Q: What are the target and the starting design, and how do they sit together?

A: The target is the nuclear import protein MOG1 from Ogataea: MNFEETQLYGGAITTQIPAGLIDASTLRQIPDTQEVFVAGPDTQLGPEDAIIFDLLESVGVADDAAAEYHFQELAKLNGAENAKILEAAKIQCPNFAQDPAYVLVGSQEAKKWGRDQTELVVLLGLIRLQKVQTDLLITYNLPGSDFGPRIPAAKQVIQHALESLRVQDWSLFG

The starting design is a 63-residue minibinder: MRFRLKDSLAEQIYRSRRRFLLDPAEYDGLSDEELFELLEERTGVSASVFEFLFPQVRFREAR

Modelled complex:
């Protein structure tokens, strides 16, 4: 997997994600609190994979319950059925020693443009930036099938993005 | 979502996102699905990649 340095939020946050992704803001306007990257023709990811960054006000739950909270909220947004957490772990982010961070892998049956429910694996990376009361959430949408080899690769992406994350300009949080 | 970016950084982000691959006249009046099909034609990004993005990403927010 070939990772590249990526500027988020005007460069106020940087991370590393796989090469060959397309910034969705070049396709259509997206909210200023999100960054969205979709699979392009040159990526090593699946052709329908996408990575979403969210800056959210920290939810009022215990740190070790926050990733599950976000997963369930995402399932509600997707109109999903049979949402299940497959695994969750606390991780250490080297650039944020004081901030709790987690990886969660879950599955849900989500609608495809108002059609049949289809299986979606969702991976979440979460870091709770205590200094600014912000949940930074990374969502990896892993649709389709043949998840056995694809889940470990997506976990590597999420974990690398969290481990390489840096806040270059804290005034972003204002 | 109740988070607000600092005004100067929000303006910088907004300016970086004002350029789309299409002219406004090309996408005016298209549904989201029609737009993404047109973008697939132009870029090779699968229109179906957006199936799970819609509820997770507000591609246009009212203020």
């Amino acid at each position: 997997m070939n990772f590249e340095e990526t500027q988020l939020y005007g460069g106020a946050i940087t991370t590393q994600i796989p090469a060959g992704l397309i910034d969705a803001s070049t396709l259509r306007q997206i909210p200023d609190t999100q960054e969205v990257f979709v699979a392009g023709p040159d990526t090593q990811l699946g052709p329908e994979d996408a990575i979403i960054f969210d800056l959210l006000e920290s939810v009022g739950v215990a740190d070790d319950a926050a990733a599950e909270y976000h997963f369930q909220e995402l399932a509600k947004l997707n109109g999903a059925e049979n949402a299940k957490i497959l695994e969750a772990a606390k991780i250490q982010c080297p650039n944020f020693a004081q901030d709790p961070a987690y990886v969660l892998v879950g599955s849900q049956e989500a609608k495809k443009w108002g059609r049949d429910q289809t299986e979606l694996v969702v991976l979440l990376g979460l870091i709770r930036l205590q200094k600014v009361q912000t949940d930074l959430l990374i969502t990896y949408n892993l649709p389709g099938s043949d998840f056995g080899p694809r889940i470990p690769a997506a976990k590597q992406v999420i974990q690398h993005a969290l481990e390489s994350l840096r806040v270059q300009d804290w005034s972003l949080f204002g | 979502m109740r988070f607000r970016l600092k005004d100067s950084l929000a303006e910088q982000i907004y300016r970086s996102r004002r350029r789309f691959l299409l002219d406004p006249a090309e996408y005016d009046g298209l549904s989201d699905e029609e737009l993404f099909e047109l973008l697939e034609e132009r870029t090779g990004v699968s229109a179906s990649v957006f199936e799970f993005l819609f509820p997770q990403v507000r591609f246009r927010e009212a203020r």

It has no reliable placement on the target. All structures and binding effects here are computed, with nothing made or measured. Each mutant is compared with the reference, the best design so far.

Q: What does Q56->Y do in the binder's fourth helix?

A: Predicted binding is about the same. Neither the amide nor the aromatic ring yields a dependable pose, and the reference stays.

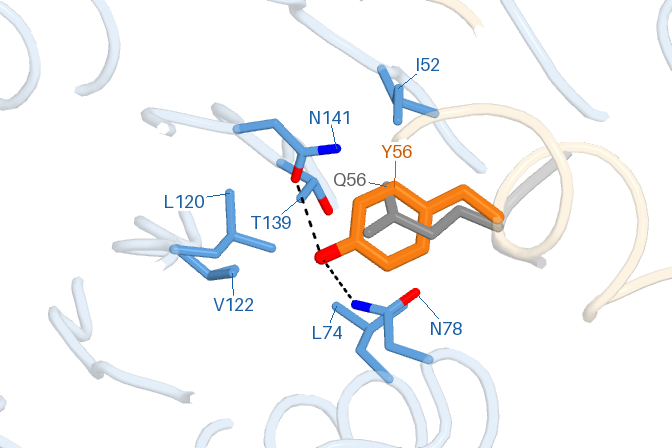
Q56->Y near target I52, L74 and N141, with the old side chain gray, the new one orange and target residues blue. The close-ups each come from a single predicted structure, whose polar contacts are dashed; a bond that most other predictions lack is treated as absent in the text.

Q: And V49->N/Q56->N, in that same helix?

A: Predicted binding is weaker, so both are dropped. The pose remains uncertain, leaving no contacts to explain why.

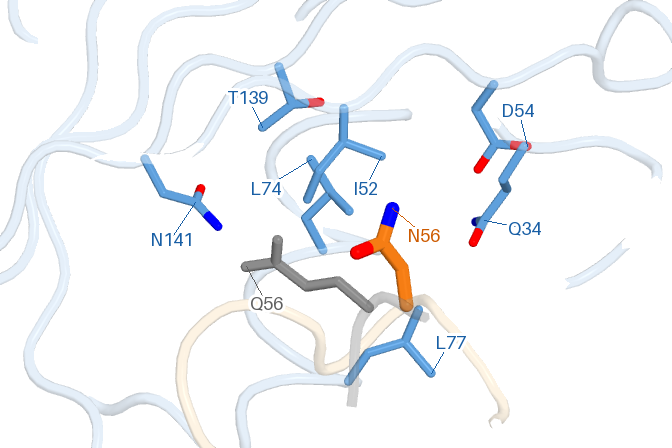
Q56->N near target Q34, D54 and T139.

Q: What about R19->Q, in a loop?

A: Predicted affinity hardly moves. Removing this charge leaves the placement unresolved, and the reference is unchanged.

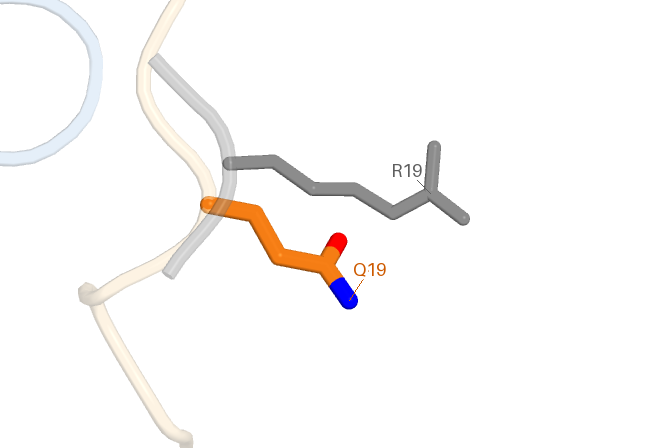
R19->Q, with no target residue close enough to draw.

Q: How does F3->I fare, near the N-terminus?

A: It is predicted to boost binding and becomes the reference. A credible pose emerges: binder I3 forms a backbone hydrogen bond with target L55 and packs against L55, L56, E57, T134 and F173. A compact, branched side chain may fit this largely hydrophobic patch more easily than a ring.

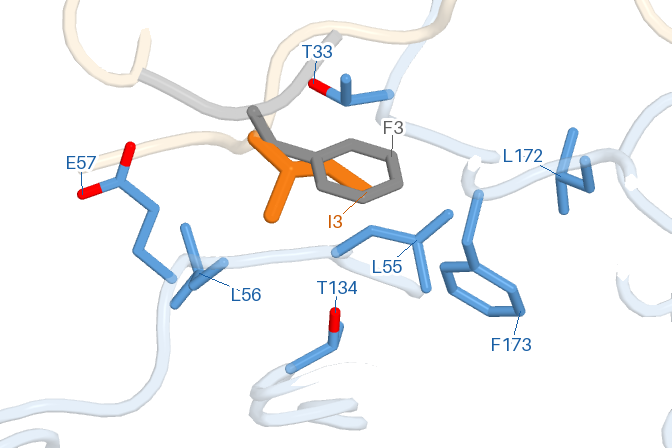
F3->I among target L55, L56, T134 and F173.

Q: What comes of Y14->R/S46->P?

A: Predicted affinity is higher, and both are kept. In the first helix, arginine forms a salt bridge with target D32, where tyrosine had no stable partner. The loop proline rests against target E48, which serine only grazed. Either could account for the gain.

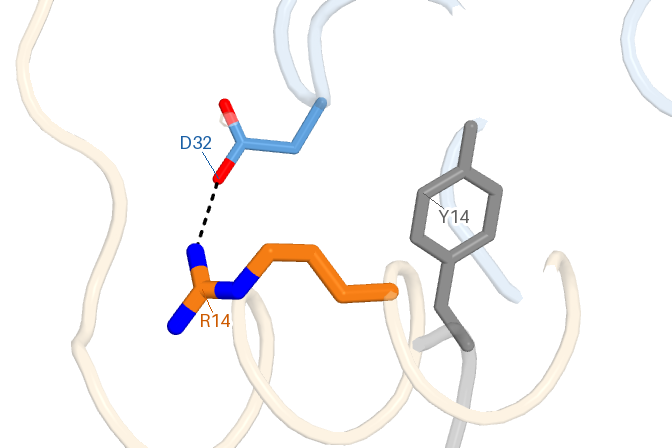
Y14->R beside target D32, with the old binder superimposed on the new pose.

Q: And M1->L/I13->N/F52->L?

A: This mutant ranks lower and is set aside. Binder position 1 keeps its backbone bond to target E57, but polar N13 loses isoleucine's packing against target Y9 and D32. In the fourth helix, L52 retains target P143 while losing K112, L120 and a backbone bond to N141. Reduced packing is a plausible cause, though no substitution is isolated.

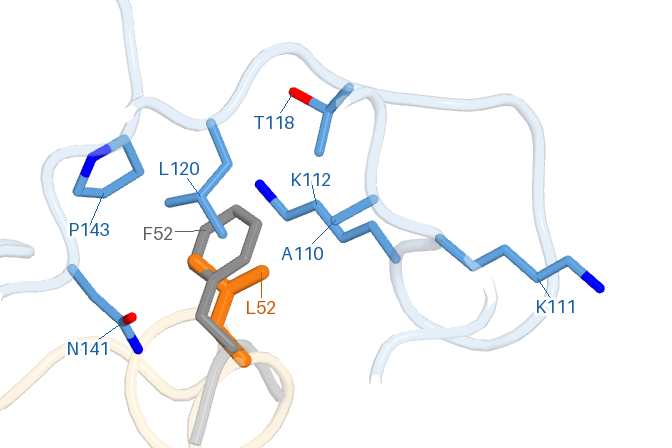
F52->L near target K112, L120 and P143.

Q: What happens with the loop substitutions R17->L/R60->M?

A: Predicted binding is much weaker, the pose becomes unreliable, and the reference stands. Binder R17 had formed a salt bridge with target E35 and hydrogen bonds to the backbone of P31 and Q34, which leucine's side chain cannot do. Binder R60 had leaned on target R28, so its replacement may also matter.

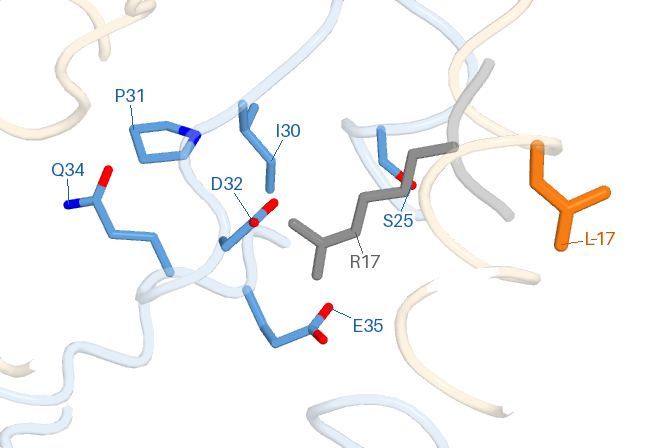
R17->L near target P31, Q34 and E35.

Q: How about Y27->E, in the second helix?

A: It is computed to be favorable and is carried forward. Tyrosine scarcely reached target R28, whereas glutamate forms a salt bridge with it. That charge pairing probably outweighs some packing lost elsewhere.

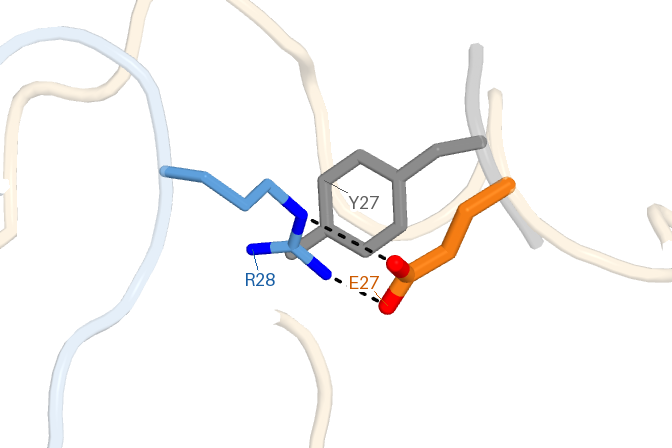
Y27->E beside target R28.

Q: What does L22->I/Q56->E do?

A: Predicted affinity is far lower, and neither is kept. Binder Q56 had packed against target I52, L74 and T139 and hydrogen-bonded to Q34, D54 and T139; glutamate merely brushes P31. A negative charge may be unwelcome so near target D54. Binder position 22 also loses its packing against target R28.

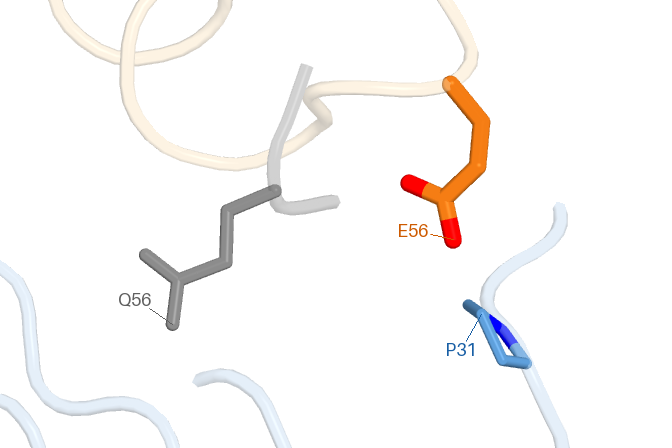
Q56->E near target P31, with the old binder superimposed on the new pose.

Q: And R17->K/L21->Y/P55->I?

A: The mutant ranks far lower, has no trustworthy pose and is discarded. Lysine keeps the charge but lacks arginine's broad hydrogen-bonding group, which may be needed at target I30, P31 and Q34. However, binder L21 had touched target L27, and binder P55 target L77 and N78, so the cause is uncertain.

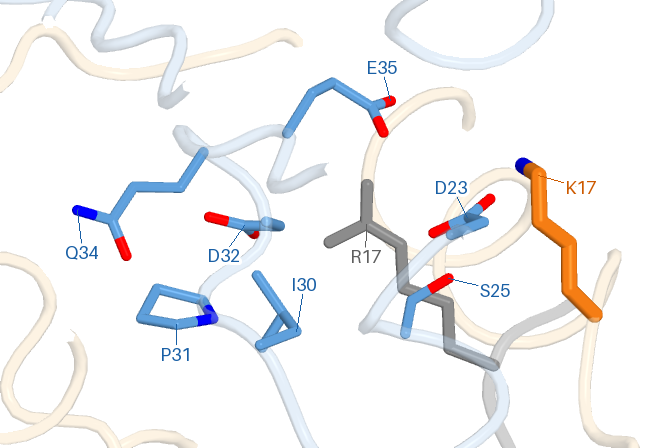
R17->K overlaid near target I30, P31, Q34 and E35.

Q: What about L21->I/L22->V/F54->H?

A: Predicted binding is much stronger, making this the reference. Both loop leucines had only packed, against target L27 and R28. Now binder I21 makes backbone hydrogen bonds with target T26 and L27, and binder V22 with L27. These beta-branched residues favor an extended backbone, which may encourage the pairing. Binder H54 has no steady contact here, replacing phenylalanine's faint ones with target N78 and W113.

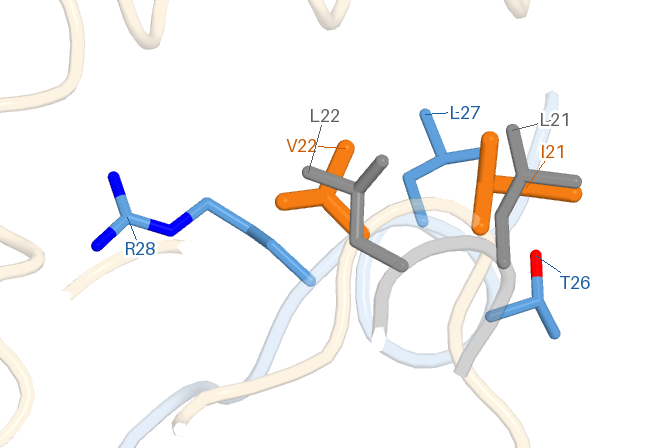
L21->I/L22->V alongside target T26, L27 and R28.

Q: How does Q12->L fare, in the first helix?

A: The computed effect is neutral, and the reference stays. Glutamine only skimmed target G10 and leucine finds no lasting partner, suggesting a peripheral position.

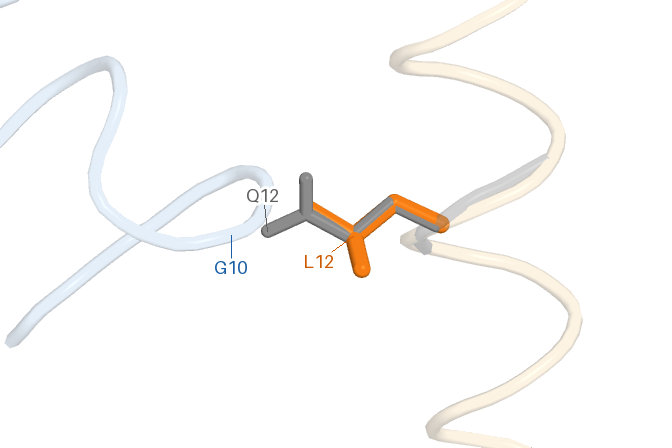
Q12->L near target G10.

Q: And I21->L?

A: It is predicted to diminish binding, so isoleucine stays. Leucine still packs against target L27 and bonds to the T26 backbone, but the backbone bond to L27 disappears. This single reversal supports a role for beta-branching at binder position 21.

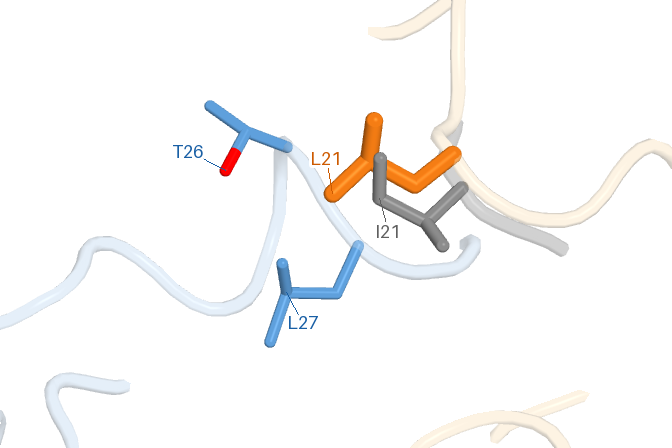
I21->L beside target T26 and L27.

Q: What follows from F20->L/D32->Y/V45->L?

A: The combination is computed to be strongly unfavorable and is dropped. Binder position 20 trades target S25 for T26 while keeping R28 and Q29. Binder Y32 reaches target W113, where aspartate had no steady contact, and binder position 45 moves from target V38 to I22. These exchanges do not clearly explain so large a loss.

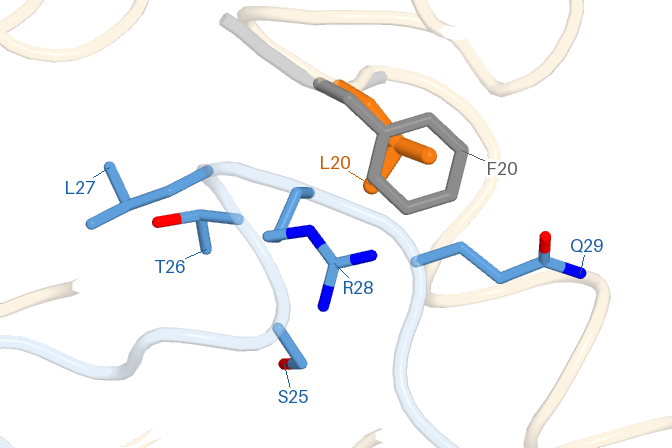
F20->L near target S25, T26, R28 and Q29.

Q: And T43->S/F52->L/V57->L?

A: This mutant ranks higher and becomes the reference. In the third helix, serine preserves threonine's contact with target L27. Binder L52 keeps target P143 but loses L120. The longer loop residue L57 holds target I30 and exchanges V36 and I52 for R28 and P31, while binder R2 gains a salt bridge with target D32. Credit cannot be divided, but F52->L, earlier part of a lower-ranked mutant, is tolerated in this setting.

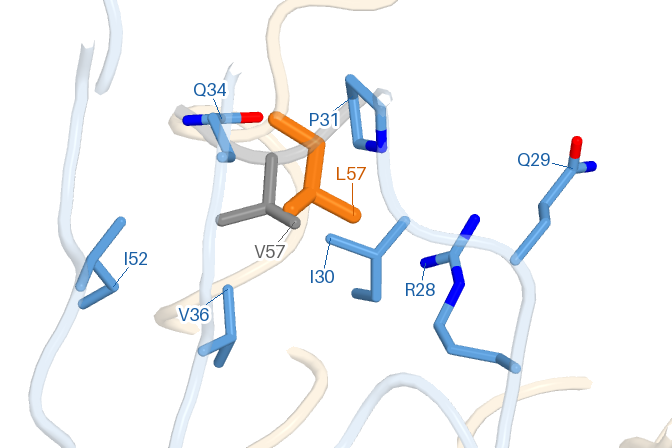
V57->L among target R28, I30, P31, V36 and I52.

Q: What does R58->D do, in the C-terminal loop?

A: Predicted affinity is essentially unchanged, so arginine stays. Aspartate loses the salt bridge with target D54 and the packing against Q34, D54 and L56, yet keeps the backbone bond to Q34. The side chain here may contribute less than its contacts suggest.

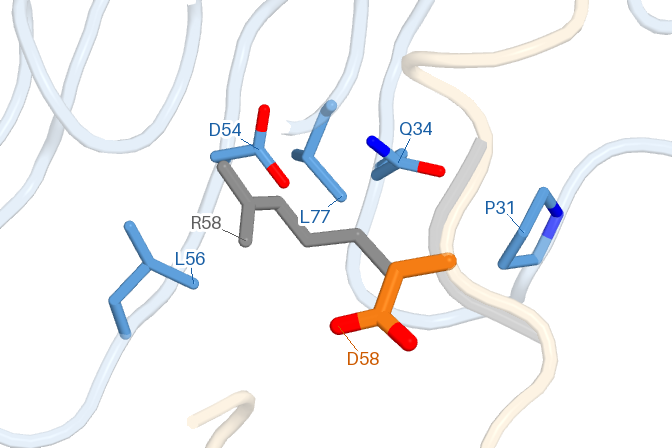
R58->D near target Q34, D54 and L56.

Q: Which design is best overall?

A: The reference that took up T43->S/F52->L/V57->L, which also carries F3->I, Y14->R/S46->P, Y27->E and L21->I/L22->V/F54->H. Its interface is confidently modelled, and its predicted binding is far stronger than the start's: MRIRLKDSLAEQIRRSRRRFIVDPAEEDGLSDEELFELLEERSGVPASVFELLHPQLRFREAR

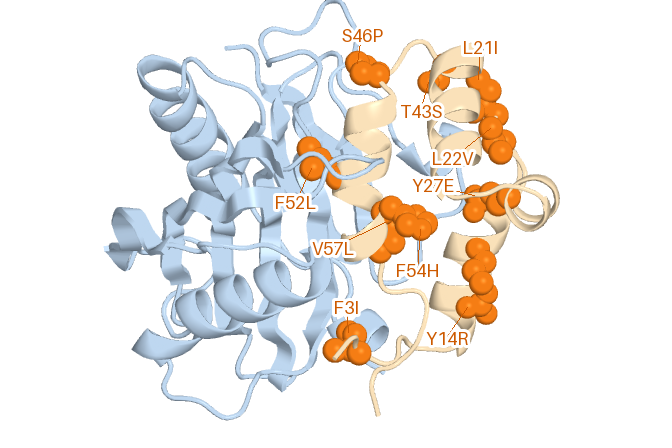
The final complex, with the target pale blue, the binder pale orange and side chains that differ from the start as orange spheres.

Q: What does this target want from a binder?

A: The predictions favor isoleucine at binder position 3, against target L55 and F173, and beta-branched residues at 21 and 22, pairing with the backbone of target T26 and L27. They favor glutamate at 27, opposite target R28. Single substitutions support the choices at 3, 21 and 27.

On evidence from combined substitutions, they also favor arginine at binder positions 14 and 17, facing target D32 and E35, hydrophobic packing at 13 and 57, and neutral glutamine at 56 near target L74. Replacing binder R17, putting an acid at 56 and using leucine at 21 all accompany weaker predicted binding and look best avoided. Binder positions 12 and 58 appear more forgiving.